Target, a DUF3139 domain-containing protein from an unclassified Exiguobacterium: MKKRTFYTFTMLLVLTATVTGALTYKHSHYDEKQEFSKTIDTYLRESNYQQQILTREIMRDSKMGEYFAEVIFKDEPDNTYEIYEIGKGNFKVYGYKNGVEIINRNEAKYITYQE

Starting antibody Fv, numbered sequentially along each chain: VH: EVQLVQSGAEVKKPGASVKVSCKASGYDFTNYLLYWVRQAPGQGLEWIGEIFPEFVTTNFNEKFKSRATLTVDTSTSTAYLELSSLRSEDTAVYYCARIGRNVYWGQGTLVTVSS VL: DIQMTQSPSSLSASVGDRVTITCKASQNIKNFVAWFQQKPGKAPKGLIRSASILLSGVPSRFSGSGSGTDFTLTISSLQPEDFATYYCQQSYSNPPTFGQGTKVEIK

Predicted complex (target, then binder):
Amino acid sequence: MKKRTFYTFTMLLVLTATVTGALTYKHSHYDEKQEFSKTIDTYLRESNYQQQILTREIMRDSKMGEYFAEVIFKDEPDNTYEIYEIGKGNFKVYGYKNGVEIINRNEAKYITYQE
Amino acid sequence: EVQLVQSGAEVKKPGASVKVSCKASGYDFTNYLLYWVRQAPGQGLEWIGEIFPEFVTTNFNEKFKSRATLTVDTSTSTAYLELSSLRSEDTAVYYCARIGRNVYWGQGTLVTVSS
Amino acid sequence: DIQMTQSPSSLSASVGDRVTITCKASQNIKNFVAWFQQKPGKAPKGLIRSASILLSGVPSRFSGSGSGTDFTLTISSLQPEDFATYYCQQSYSNPPTFGQGTKVEIK
């Protein structure tokens, strides 16, 4: 086998591995987002919040790598809620107005109690 | 860019039904509340109902509740309004609107009900 | 149903004028008011939400104010493209309801 044939074969193997790796990465992140989406939607249904949703979006904290749901409710259109899964079947809901966390449930009725 | 593209104008006889489609693009269809609103000639705007596509949760104006059906097809990002038992007073332009912190409207669908 | 009553029903104004449109709710609706612009043959366009929050892409000459029952849309310096019909809308209680509209015409 000539050096050219070896380099050509090696380059094809590297390209194939690179493409395969990129596709595996994309499929893995898609599945994680979809699984989290189902978890959050289960929480929203079980909490009886589904009739109050104006918007919901699945977000990812790029620094921490965790997913959370960003939700706006119809009766609190100026508040933004962030819903995190903090354990198996356990959720923490934070409320924000203009980027400032709201801790008073009279002002943000969907937040969860701190333990 | 968010776009809502509605089906074409319809001419119906009294007692018939009409089904108006609203195809969404430029955003995640399941994440946002959709309104259906109509405007009779020379009249103001009248809310028919709403649907949240992810949960298929609906609310209706009582005036339309017995005759209106809201559905979605998430595989095509399309919402549907079906209005049955049409009367001449149902002649109007029918709009879909994506509701959130910003609002986007379809181009409207003229439905004419005449004998 | 919550009734939304707009004043005036129509007005004539010149380019550069300050235009004020009012909307009165039949009960306290907090700040659950949106304002829309509609040109003939076109769909409505959102301007203001939550009584005073300008929507993305809306020129800063538009502003909203009020809470409770009395609400105002102001155009600080009317432009040629602002000749349209304006609607307020409440979303405090179902069904959401619209005002009857205010037509802004060129003088």

The site centres on a target strand, where L54 and R56 form backbone hydrogen bonds with heavy-chain L33 and N31, respectively. CDR-H2 reaches the helical surface around target D41 and Q50, while CDR-H3 and the light chain meet the loop around target P77. All structures and outcomes here are computed predictions, with no experiment behind them. Each round mutates the template, meaning the best design so far, and is compared with it.

The first round, heavy-chain R101→K, leaves predicted binding essentially unchanged. The CDR-H3 arginine lies against target I72 and hydrogen-bonds to target T80 and the backbone of P77 and N79. Lysine keeps only the I72 contact, while heavy-chain N31 gains one with target E57. Those hydrogen bonds seem to add little, but the template keeps arginine.

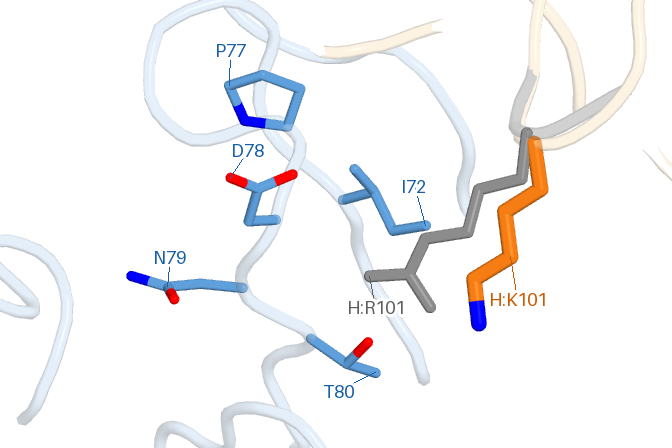
Heavy-chain R101→K, with the old side chain in gray, the new one in orange, and target I72, P77, N79 and T80 in blue. Only one of the repeated predictions is pictured each time, with dashes for its possible hydrogen bonds; some don't hold up in repeat predictions, and the text doesn't count them.

Heavy-chain E54→D, in CDR-H2, is predicted to bind worse. Either acid forms a salt bridge with target R56 and sits near the like charge of target D41, but the shorter aspartate no longer packs against them. Heavy-chain F55 and T57 and light-chain F32 also lose some packing. Shortening apparently loosens the fit without relieving the repulsion.

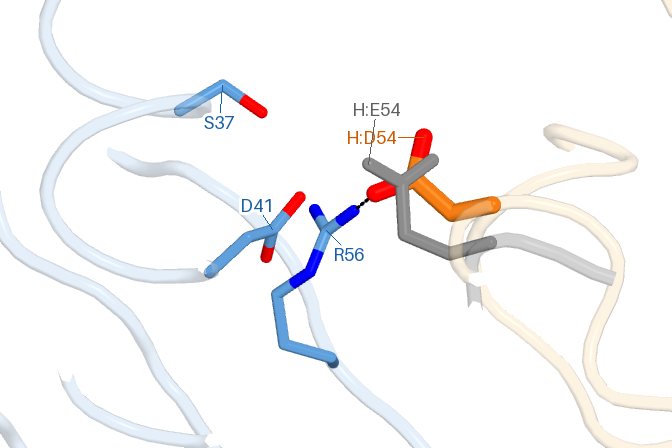
Heavy-chain E54→D beside target S37, D41 and R56.

With heavy-chain N59→H, the design ranks about the same. Histidine preserves this CDR-H2 position's hydrogen bond to target Q51 and also rests against that residue. The added contact brings no evident benefit, so asparagine stays.

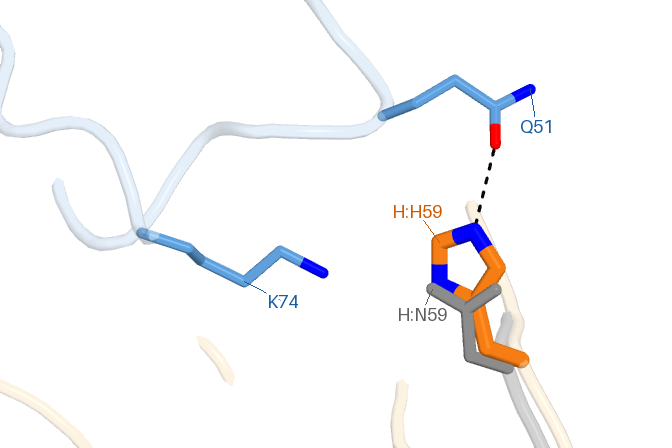
Heavy-chain N59→H with target Q51 and K74.

Predicted binding is far weaker after heavy-chain N31→R. The CDR-H1 asparagine hydrogen-bonds to both the backbone and side chain of target R56, whereas the variant cannot be placed reliably on the target. A long, positive side chain facing another arginine is a plausible cause.

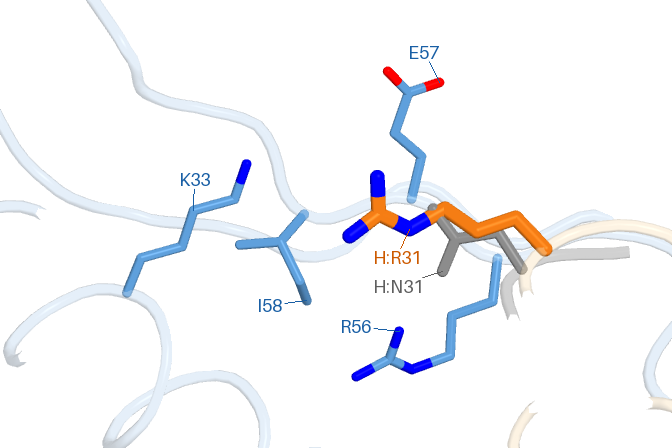
Heavy-chain N31→R near target K33, R56, E57 and I58.

Heavy-chain L33→W also ranks far lower. Besides pairing with the strand backbone, this CDR-H1 leucine nestles against target L54 and K74. No dependable binding pose emerges with tryptophan, whose bulk may keep the backbones from meeting.

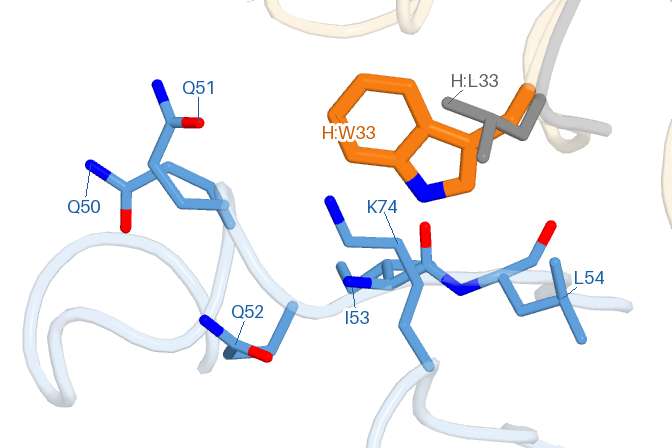
Heavy-chain L33→W laid onto the earlier design's pose, with target I53, L54 and K74.

Light-chain S50→W, in CDR-L2, reduces predicted binding. Serine's hydrogen bond to target D78 gives way to packing against target P77. Light-chain R49 also loses its salt bridge to target D78, heavy-chain R101 its bond to the P77 backbone, and heavy-chain L33 its contact with target K74. The large ring seems to disturb more than it contributes.

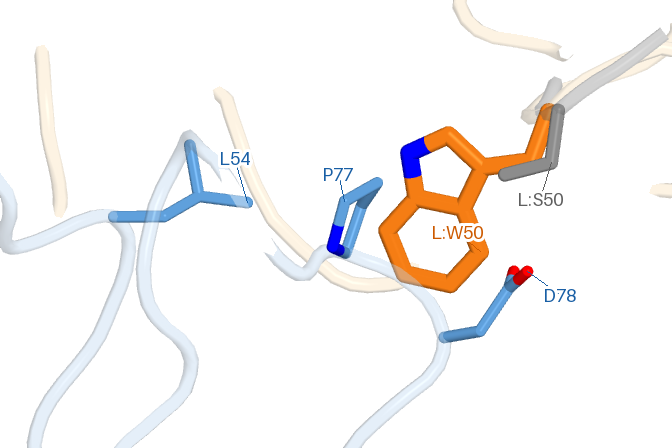
Light-chain S50→W with target L54, P77 and D78.

The framework mutation light-chain R49→N makes little difference to predicted binding. Arginine's salt bridge to target D78 disappears, asparagine finds no lasting contact, and heavy-chain R101 loses its bond to the target P77 backbone. The bridge thus looks dispensable, though the template retains arginine.

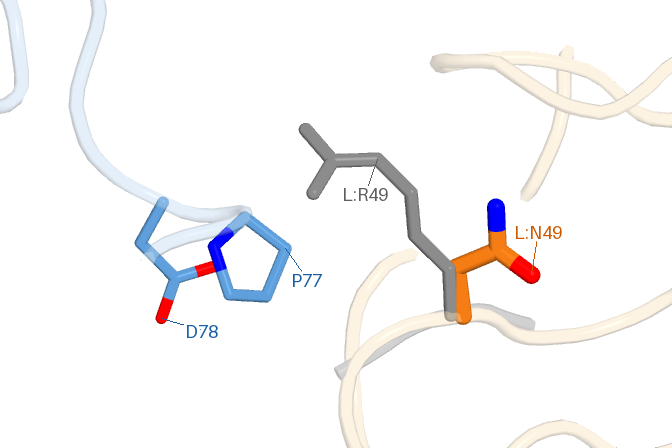
Light-chain R49→N near target P77 and D78.

Heavy-chain I99→L is predicted to bind better and becomes the template. Both isomers pack against target L54 from CDR-H3, and the only other change is the loss of the bond between heavy-chain R101 and the target P77 backbone. The contacts do not explain the gain, although leucine, which branches farther from the backbone, may fit more comfortably.

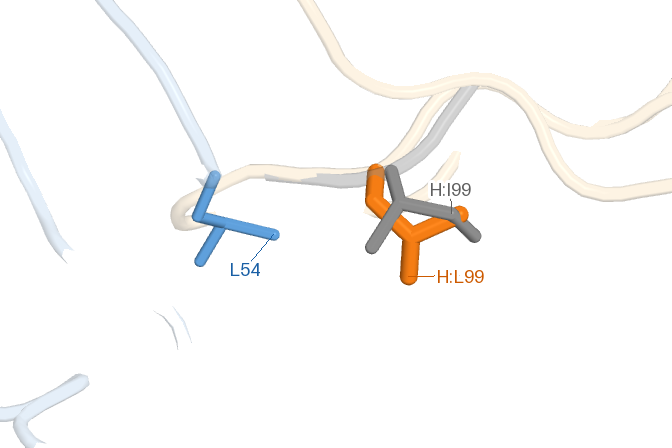
Heavy-chain I99→L beside target L54.

Heavy-chain Y32→L weakens predicted binding sharply. The tyrosine lies against target T55, between the CDR-H1 residues that pair with the strand. With leucine the docking is uncertain, which suggests that the ring supports this stretch in a way a smaller aliphatic group cannot.

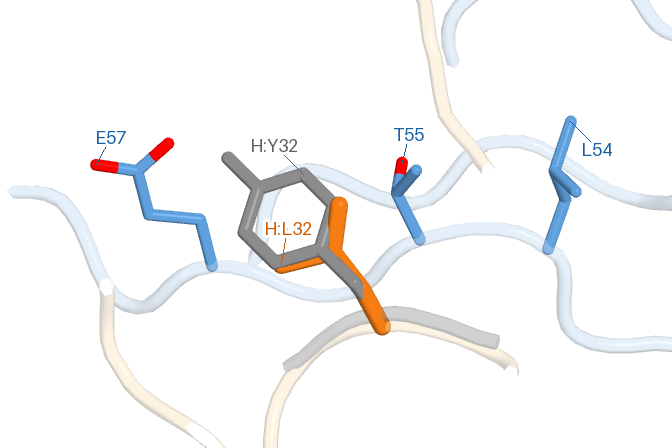
Heavy-chain Y32→L with target L54, T55 and E57.

Light-chain R49→P ranks lower than the template. Proline gives up the salt bridge to target D78 and makes no stable contact of its own. Since asparagine loses the same bridge without penalty, the likelier problem is proline's constraint on the framework backbone.

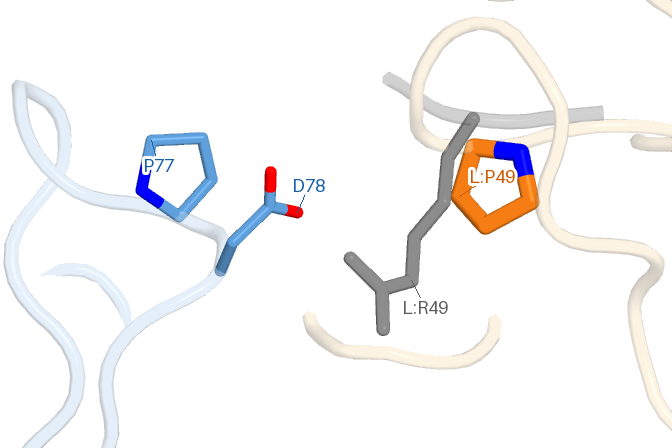
Light-chain R49→P near target P77 and D78.

Predicted binding improves with heavy-chain N31→D, which is carried forward. Aspartate keeps the backbone pairing and packing with target R56 and forms a salt bridge in place of asparagine's other hydrogen bonds. Heavy-chain Y32 now touches and hydrogen-bonds to target E57, and heavy-chain R101 gains a salt bridge to target E70. Taken with the arginine result, this points to a preference for negative charge at heavy-chain position 31.

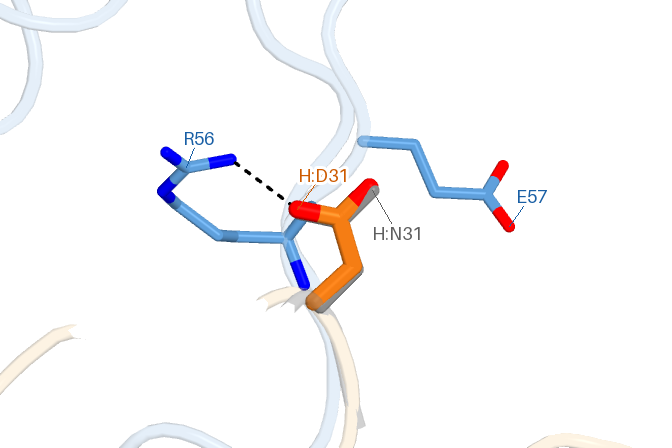
Heavy-chain N31→D beside target R56 and E57.

Heavy-chain Y32→K is predicted to bind much worse. Lysine still touches target T55, and it trades tyrosine's packing and hydrogen bond with target E57 for a salt bridge. As leucine also fares badly, the aromatic ring probably matters more than charge pairing or hydrophobicity alone.

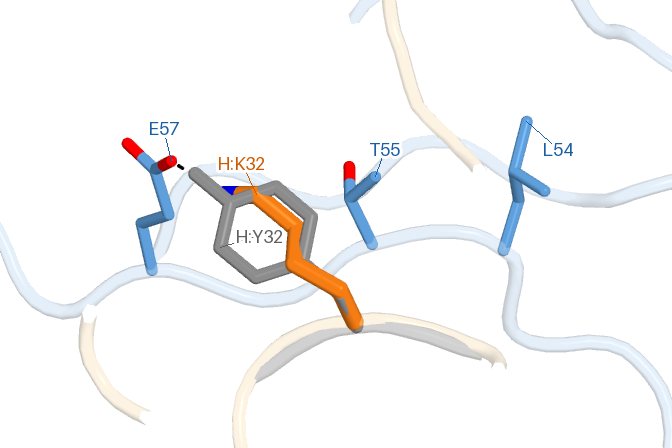
Heavy-chain Y32→K with target L54, T55 and E57.

After heavy-chain N59→Q, predicted binding is about level, and the template stands. The longer amide keeps the hydrogen bond to target Q51 and reaches its backbone too. As with histidine, extra contact here yields no clear return.

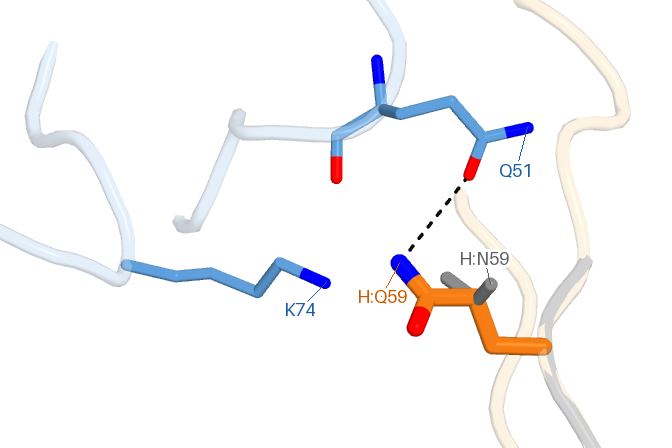
Heavy-chain N59→Q with target Q51 and K74.

Heavy-chain F52→W greatly reduces predicted binding. The CDR-H2 phenylalanine sits against target I53 and R56, while the variant has no trustworthy placement. There may be too little room beside the strand for a larger ring.

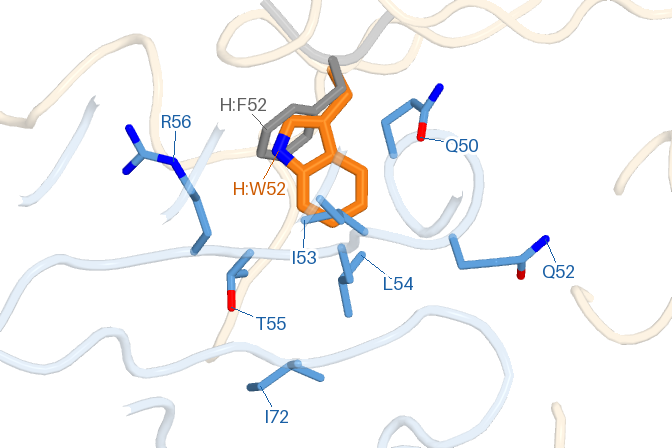
Heavy-chain F52→W laid onto the earlier design's pose, with target I53, L54, T55 and R56.

Light-chain F32→S gives weaker predicted binding. The CDR-L1 ring covers target D75 and P77, but serine only grazes P77, and the salt bridge from light-chain R49 to target D78 is lost as well. Reduced nonpolar cover of the proline is the likely cost.

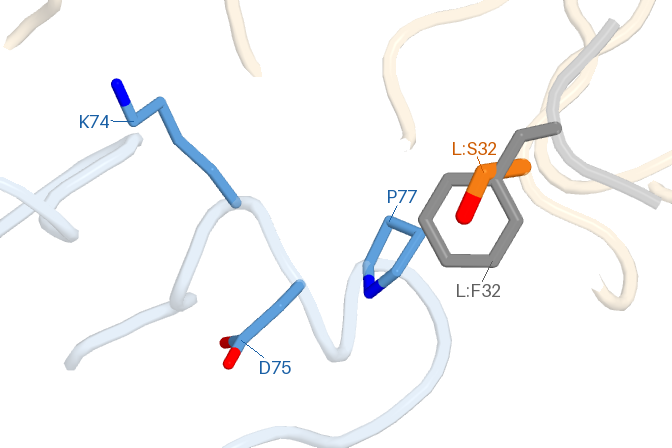
Light-chain F32→S near target K74, D75 and P77.

Heavy-chain E54→R ranks higher and joins the template. Glutamate pairs with target R56 while lying close to the like charge of target D41. Arginine reverses this, bridging to D41 and sitting near R56, and adds a hydrogen bond to target S37. Unlike aspartate, it still packs against both charged residues, although heavy-chain F52 loses contact with R56. The exchange may pay because heavy-chain D31 already offers R56 a partner, but no round tests that dependence.

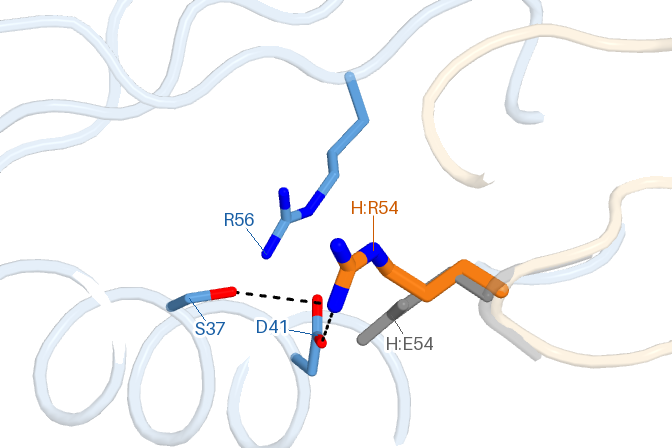
Heavy-chain E54→R beside target S37, D41 and R56.

Light-chain F32→L has no appreciable effect on predicted binding, so phenylalanine remains. Leucine loses the contact with target D75 but holds on to target P77. Set against serine, this suggests that covering the proline is the position's main job.

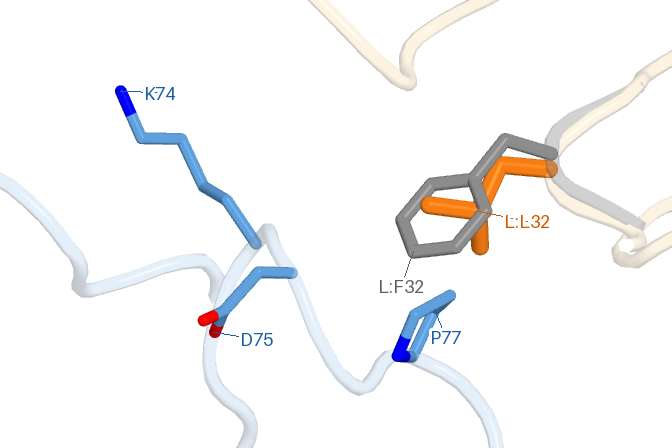
Light-chain F32→L near target K74, D75 and P77.

The best design overall carries heavy-chain N31→D, E54→R and I99→L. It is predicted to bind far better than the starting antibody, and its interface is modelled with confidence.

Final sequence: VH: EVQLVQSGAEVKKPGASVKVSCKASGYDFTDYLLYWVRQAPGQGLEWIGEIFPRFVTTNFNEKFKSRATLTVDTSTSTAYLELSSLRSEDTAVYYCARLGRNVYWGQGTLVTVSS VL: DIQMTQSPSSLSASVGDRVTITCKASQNIKNFVAWFQQKPGKAPKGLIRSASILLSGVPSRFSGSGSGTDFTLTISSLQPEDFATYYCQQSYSNPPTFGQGTKVEIK

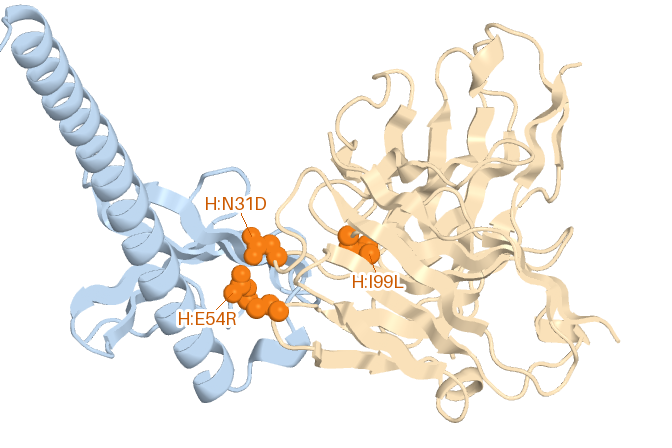
The whole final complex, with the target in pale blue, the antibody in pale orange, and side chains that differ from the start as orange spheres.

Against this target, the predictions favor a CDR-H1 that pairs with the backbone of target L54 and R56, with aspartate at heavy-chain 31, tyrosine at 32 and leucine at 33. They also prefer leucine at heavy-chain 99 against target L54, and arginine at heavy-chain 54 reaching target D41 and S37. Phenylalanine suits heavy-chain 52, light-chain 32 needs a sizeable nonpolar side chain over target P77, and a small, polar serine suits light-chain 50. Heavy-chain E50, F55 and T57 add a salt bridge, packing and hydrogen bonding in the models, but are never varied.

Heavy-chain 59 and 101 tolerate the substitutions tried, and light-chain 49 can do without its salt bridge. The predictions disfavor tryptophan at heavy-chain 33 or 52 or light-chain 50, arginine at heavy-chain 31, a shorter acid at heavy-chain 54, loss of the ring at heavy-chain 32, serine at light-chain 32, and proline at light-chain 49.